# Side chains at the interface of a minibinder and a DUF721 protein

The target was a DUF721 domain-containing protein from Fusobacterium, and the sequence used may represent a single domain of it.

Target sequence: MKVISISEIATFKISNDDRIKLMILKEKWKELFLELSQNSSIIDFKENTIYIKGYNSAVKHYIFTNKIKLIGQILENLEIKFEIEDIKIK

The binder began as this 90-residue design: SIKKTIMEGFDITVDLGNTVADAAEAQGNLKDAKFVKNLTKMAIKAVKSGKKKDMLKLKKKAKKKMLQNSPVRNFAILVYYFAKFVLNNM

Modelled complex:
């Protein structure tokens, strides 16, 4: 018989709700990447993929070529851990 | 929309708060249960009042708890990001 801990209840709910993850990611984007966030914004999160709107081609190119690094930095700084597999630029 | 995201985040926060408080009570963790109940009430008040002052109080209280090693830390993290999101979109 398994007893789920109090901390696991919140982790489970957050891990299963992309709306919560999106809210966290929008704030993390500004916190971690202030300069990028002035010309880009996270607009959606689904299927472990961050969707970012870039407002100019230079920012789009930078995010595209640095996807793995950016994902790694976000993952290192999540207080509540959840999976991020990719960034797609719109 | 921003309003839809806020109301969904609010609904999730209250539901999770009630679930976590009930779990904490069931485990005899009455101090943590009381904290979660109070934080949930603060979230309800802040959303209903629409006052920045109330949302700032909520954010500050949640931040203090999320920095502690506590069974209710992850709930506090959710409340912190909810409050931060609301404040940044007022």
């Amino acid at each position: 018989m398994k007893v789920i801990s109090i901390s696991e209840i919140a982790t489970f709910k957050i891990s299963n709700d992309d709306r919560i993850k999106l809210m966290i990611l929008k704030e993390k984007w500004k916190e971690l990447f202030l300069e990028l966030s002035q010309n880009s914004s996270i607009i959606d999160f689904k299927e472990n993929t961050i969707y970012i709107k870039g407002y100019n081609s230079a920012v789009k190119h930078y995010i595209f070529t640095n996807k793995i690094k950016l994902i790694g930095q976000i993952l290192e700084n999540l207080e509540i851990k959840f999976e991020i597999e990719d960034i797609k630029i719109k | 929309s921003i309003k839809k995201t806020i109301m969904e985040g609010f609904d999730i926060t209250v539901d999770l708060g009630n679930t976590v408080a009930d779990a904490a009570e069931a485990q005899g963790n009455l101090k943590d249960a009381k904290f979660v109940k109070n934080l949930t009430k603060m979230a309800i008040k802040a959303v209903k009042s629409g006052k920045k002052k109330d949302m700032l109080k909520l954010k500050k209280k949640a931040k203090k708890k999320m920095l502690q090693n506590s069974p209710v830390r992850n709930f506090a993290i959710l409340v912190y990001y909810f409050a931060k999101f609301v404040l940044n979109n007022m």

The site on the target was mostly helical. One stretch ran from I6 to I14 and another from R19 to E31, with I4, D17, E79 and I80 contributed by loops. The binder faced it mainly with helices 1 and 4.

All structures and effects on binding described here were computed predictions, not laboratory measurements. Each mutant was made from the running best, initially the starting design, and compared with it.

## Helix 1 and the start of helix 4

The swap considered first was L16P, and predicted binding worsened. In binder helix 1, L16 had rested against target I9, A10 and K13. Proline kept only K13, although binder T19 picked up the contact with I9. Proline has a short reach and lacks a backbone NH, so it probably both covered less surface and strained the helix.

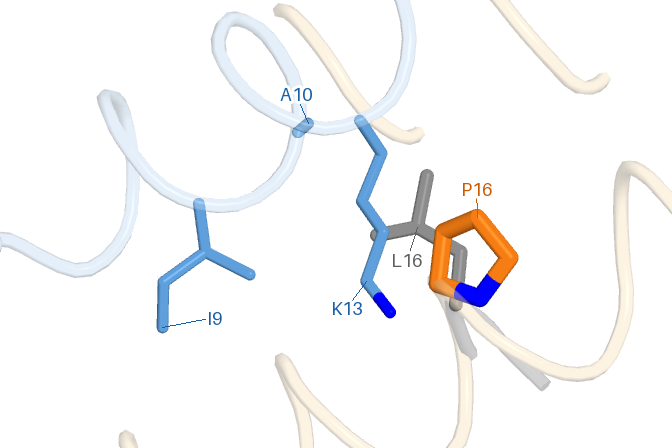
L16P beside target I9, A10 and K13, with the old side chain in gray, the new one in orange and target residues in blue. These views use one predicted model apiece and draw its polar contacts as dashes; only those that persist from model to model count as bonds in the text.

In terms of predicted binding, the N74M mutant was impaired. N74, in binder helix 4, had hydrogen-bonded to target T11 and the backbone of S7 while touching I80. Methionine retained only the I80 contact. Elsewhere, binder I12 gained target R19, but binder L16 and M66 lost target I9 and E79, respectively. A long nonpolar side chain seemed a poor match for this partly polar spot.

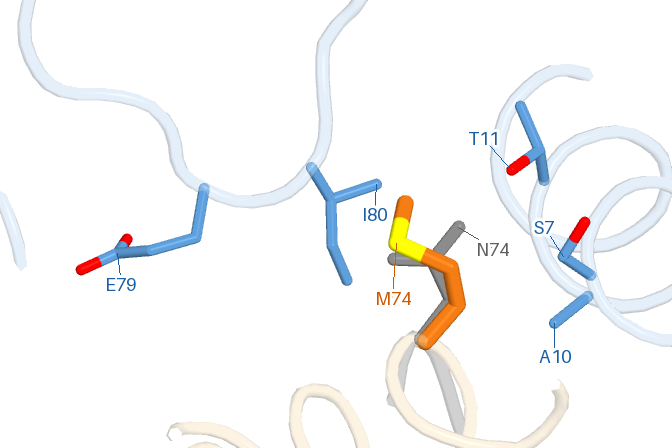
N74M with target S7, A10, T11, E79 and I80.

The R73F mutant looked, in the prediction, like a worse binder than the running best. R73 in binder helix 4 had only grazed target E79. Phenylalanine found no lasting partner, and binder M66 also lost E79. A positive charge near that glutamate may have been useful even without close contact.

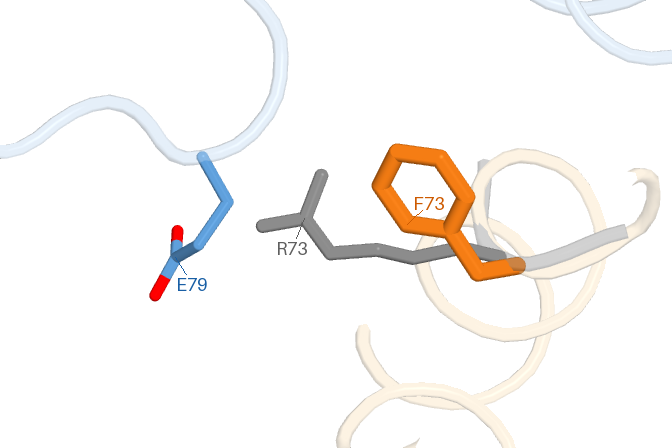
R73F with target E79.

## Helix 4 and the target's glutamates

The Y81K/N88Y mutant was predicted to associate less readily than the running best. Binder Y81 had lain against target I24, E27 and E79 and hydrogen-bonded to K28 and E79. Lysine formed salt bridges with target E27, E31 and E79, but gave up I24 and brought its charge close to the equally positive K28. At binder position 88, tyrosine traded a hydrogen bond to target E27 for contact with K30.

Other contacts shifted too, including a new salt bridge from binder K84 to target E27. The added ion pairs evidently did not offset the losses, though neither swap could be blamed alone.

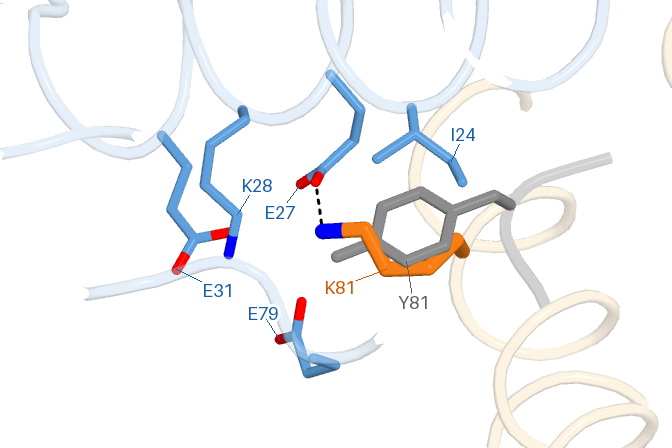
Y81K among target I24, E27, K28, E31 and E79.

Carrying K84H, the binder was expected to attach less firmly. K84 in helix 4 had leaned on target E27 and formed a salt bridge with E31. Histidine, shorter and mostly uncharged at neutral pH, kept the former and lost the latter. The missing bridge was a plausible cause, although binder M66 also lost target E79, and new contacts appeared with target I14 and D17.

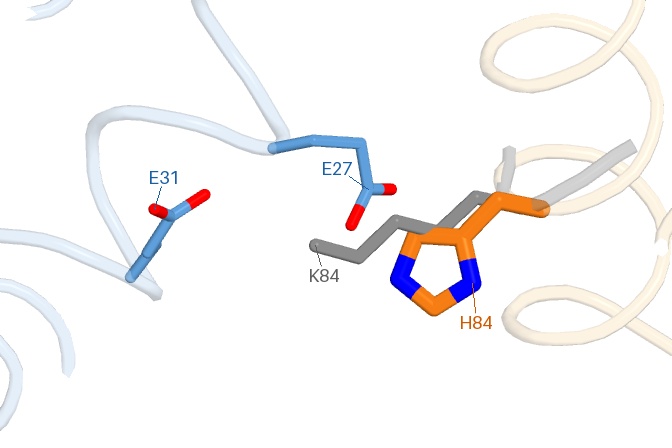
K84H with target E27 and E31.

With R73E, the modelled binder engaged the target less readily. Glutamate did not keep arginine's faint contact with target E79, and binder L16 slipped off target I9. Both replacements at position 73 had removed a positive charge near an acidic residue, which supported an electrostatic reading without proving it. The starting design remained the running best.

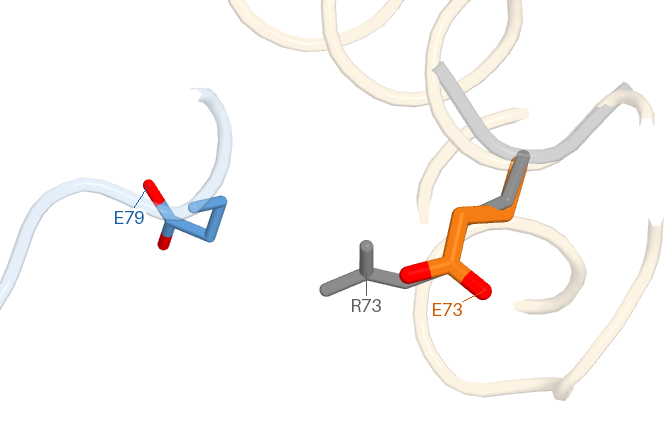
R73E with target E79.

For K84R/N88D, the predicted consequence was improved binding. Arginine preserved lysine's contact with target E27 and its salt bridge to E31, and added both a salt bridge to E27 and a hydrogen bond to that residue's backbone. Its broad guanidinium group can serve several acceptors at once.

Binder D88 still touched target E27, but lost asparagine's hydrogen bond and put like charges close together. The contacts made arginine the more obvious contributor, yet no mutant separated the swaps. Both were carried forward in the new running best.

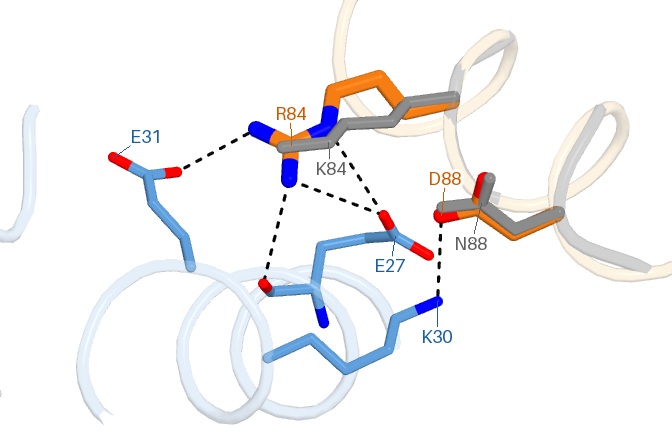
K84R/N88D with target E27, K30 and E31.

## Along the target's N-terminal helices

As for N29R/F75P, computed binding was impaired. Binder loop residue N29 had only brushed target I6, and F75 in helix 4 had only brushed target A10. Each replacement made fuller contact with the same partner, while binder T19 and V20 gained target K13 and I6, respectively. A proline within helix 4 may have cost more than these contacts returned, though its effect was not isolated.

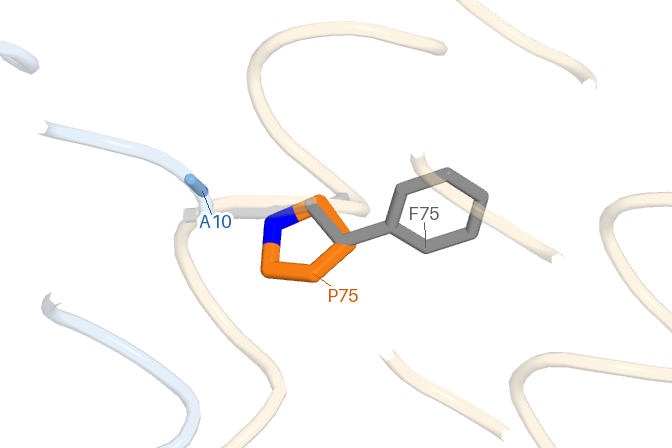
F75P with target A10.

The E8L mutant appeared to be neither a better nor a worse binder than the running best in the prediction. In binder helix 1, leucine settled against target R19, which glutamate had scarcely reached. A little nonpolar contact may have balanced the loss of a weak charge attraction. The swap was not kept.

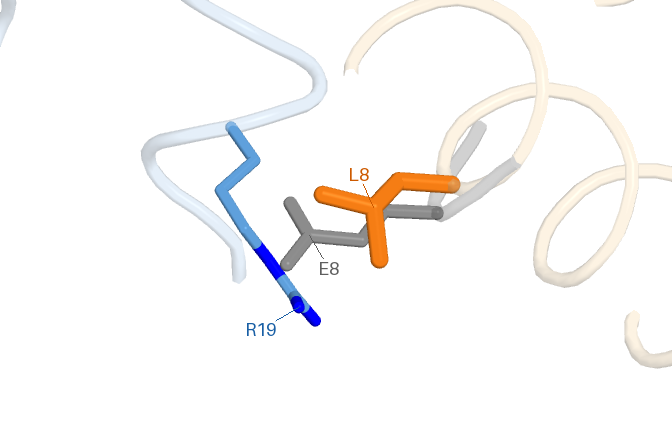
E8L with target R19.

The L16Y mutant was modelled as associating far less readily than the running best. Tyrosine kept target A10 and K13, lost I9, reached I14 and hydrogen-bonded to the backbone of A10. These contacts alone did not explain so large a drop. Taken with L16P, the result suggested that leucine's size and shape suited this part of helix 1, where an aromatic ring may have been too bulky.

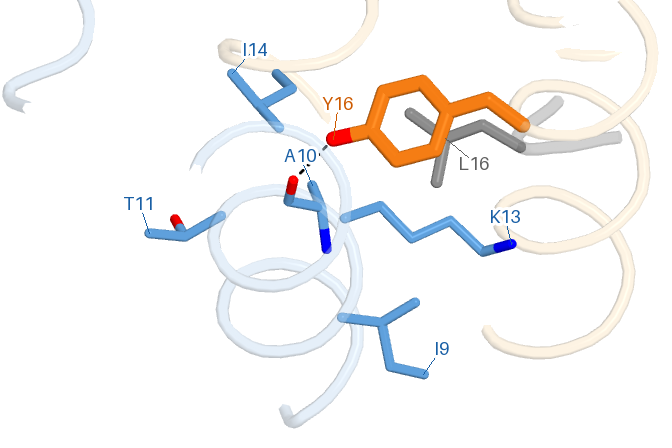
L16Y with target I9, A10, T11, K13 and I14.

Bearing I12T/N74V, the binder was expected to attach about as firmly as before. In the running best, binder I12 touched target R19 and I20; threonine kept I20 and hydrogen-bonded to D17. At binder position 74, valine lost the hydrogen bond to target T11, kept I80 and added A10. Binder V20 also gained target I6. The swaps might each have been neutral or might have cancelled, and neither was carried forward.

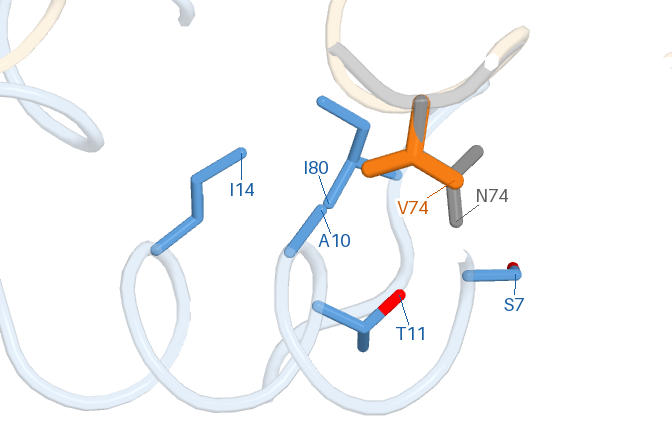
N74V with target S7, A10, T11, I14 and I80.

With I77L/L78Y in helix 4, the binder was predicted to bind less readily. Leucine at 77 met target E79 and I80, just as isoleucine had. Tyrosine at 78 kept target I20 and extended to M23, while binder M66 lost target E79. The contacts offered no clear cause, although a bulky ring with a polar hydroxyl may have fitted this nonpolar patch poorly.

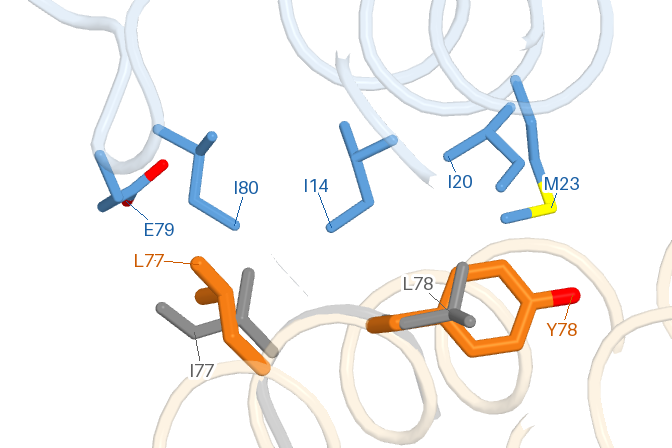
I77L/L78Y with target I14, I20, M23, E79 and I80.

## Around target I6, E79 and I80

In the case of Q27I/M66R, predicted binding worsened greatly. Q27 in binder helix 1 had contacted target I6, and M66 in helix 3 had contacted target E79. Isoleucine beside isoleucine and arginine beside glutamate sounded chemically reasonable, but the mutant could not be placed reliably on the target. There were therefore no trustworthy new contacts with which to explain the loss or assign it to either swap.

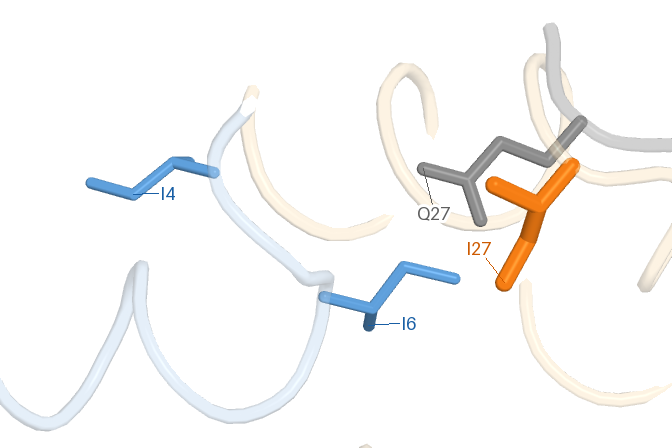
Q27I near target I4 and I6, with the mutant laid onto the earlier design's pose.

Binding by the P71W mutant was computed to be impaired. P71, in the binder loop before helix 4, had sat against target I6 and shared a main-chain hydrogen bond with S7. Tryptophan kept the I6 contact without that bond. Proline's restricted backbone may have helped shape this loop, in contrast to its likely disruptive effect within a helix.

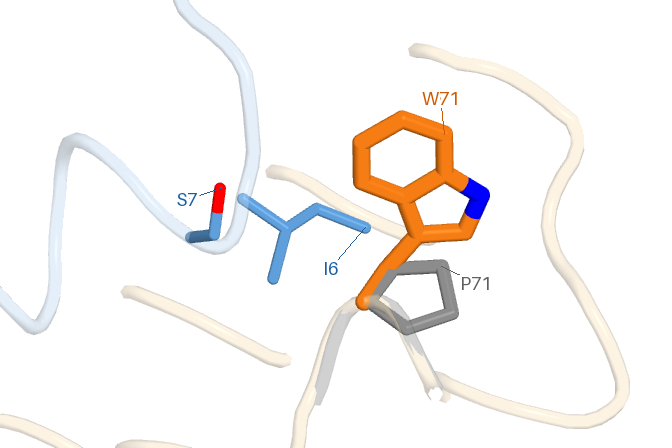
P71W with target I6 and S7.

The N74D mutant looked like a better binder than the running best in the prediction. Aspartate hydrogen-bonded to target T11 and touched I80, as asparagine did in the running best, so the contacts did not explain the gain. Unlike methionine or valine, it preserved asparagine's shape, and its charge may have made it a stronger hydrogen-bond acceptor. N74D joined K84R/N88D in the running best.

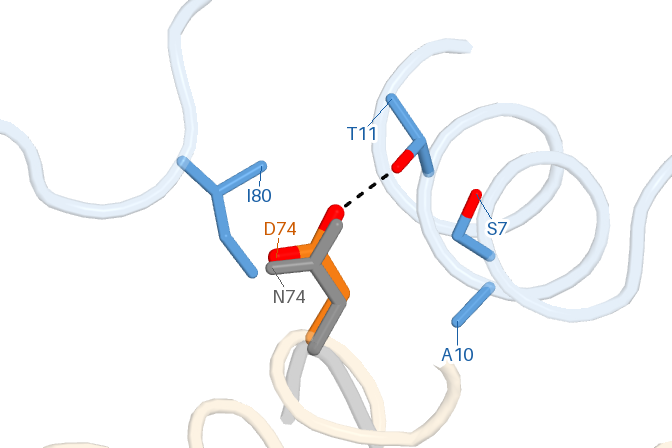
N74D with target S7, A10, T11 and I80.

## The target helix from R19 to E31

The G9L mutant was predicted to associate far more readily than the running best. Glycine in binder helix 1 had made no consistent contact, whereas leucine nestled against target R19 and M23. It probably filled unused space beside the methionine and the arginine's hydrocarbon stem, and may also have steadied the helix, since leucine favors helices much more than glycine does. The gain came even though binder L16 lost target I9 and binder F85 lost target K26. G9L was carried forward.

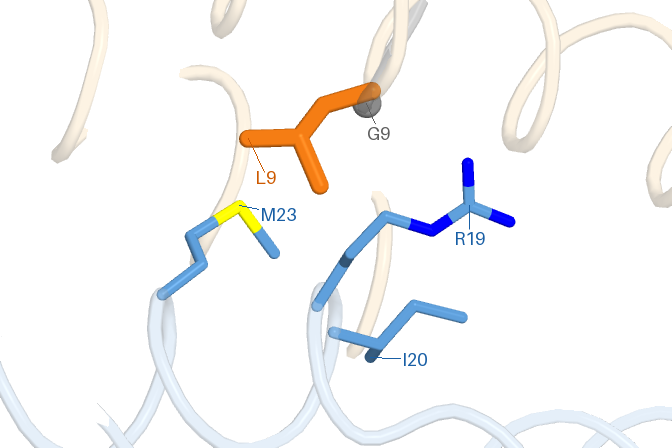
G9L with target R19, I20 and M23.

Carrying Y81H, the binder was expected to hold the target far less firmly. Histidine in helix 4 still touched target I24 and E27 and hydrogen-bonded to E27 and E79. However, it lost tyrosine's hydrogen bond to target K28 and its packing against E79. Nearby, binder F82 lost target M23 and binder R84 lost its bond to the backbone of target E27, although binder F85 gained a hydrogen bond to E27. As the earlier mutant containing Y81K had hinted, this position seemed to need tyrosine's combination of ring, reach and hydroxyl. The swap was dropped.

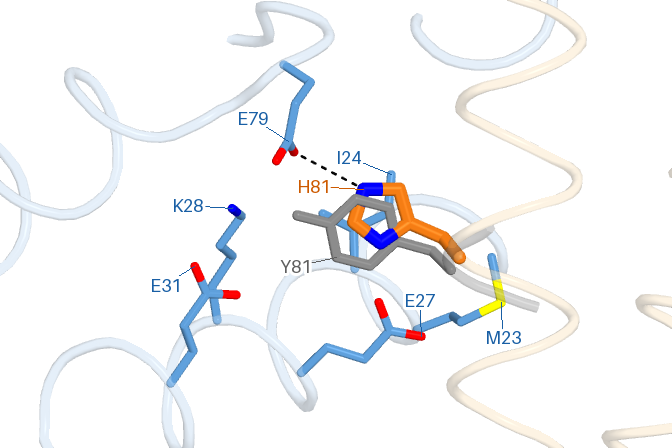
Y81H among target M23, I24, E27, K28, E31 and E79.

## The whole interface

The best design overall was G9L/N74D/K84R/N88D. It was predicted to bind far better than the starting design, and its interface was modelled with confidence.

Final sequence: SIKKTIMELFDITVDLGNTVADAAEAQGNLKDAKFVKNLTKMAIKAVKSGKKKDMLKLKKKAKKKMLQNSPVRDFAILVYYFARFVLDNM

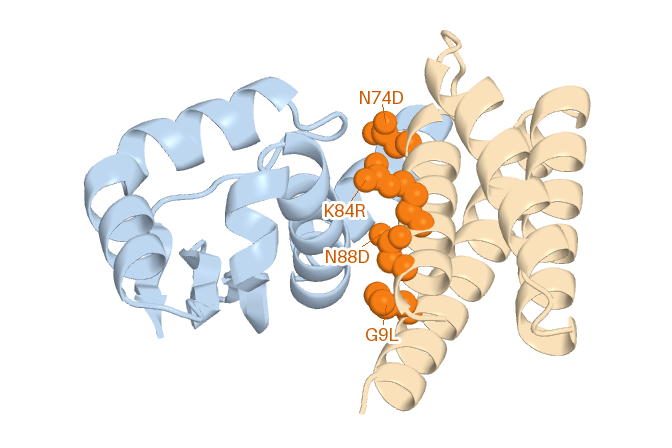
The final complex, with the target in pale blue, the binder in pale orange and the side chains changed by G9L/N74D/K84R/N88D as orange spheres.

The predictions favored a binder that covered the target's nonpolar surface with well-fitting side chains. On helix 1, this meant leucine at 9 against target R19 and M23, and leucine at 16 against target A10 and K13. Binder I12 and L78 covered target I20, while binder F82 and F85 met target M23.

On helix 4, the predictions favored tyrosine at 81, spanning target I24, E27, K28 and E79, and a short acceptor, preferably aspartate, at 74 beside target T11. Arginine at 84, bridging target E27 and E31, was favored together with aspartate at 88, which paired with target K30 in the final model. Arginine was also worth retaining at 73, where it ultimately hydrogen-bonded to the backbone of target E79, as was proline at loop position 71.

The predictions argued against prolines within the helices, bulky replacements at binder positions 16, 71 and 74, loss of the positive charge at 73 or 84, and replacement of Y81. The pairs Q27I/M66R and I77L/L78Y were disfavored as well. Extra contacts were an unreliable guide on their own, and the largest predicted gain came from placing a nonpolar side chain opposite target M23 where the binder had offered none.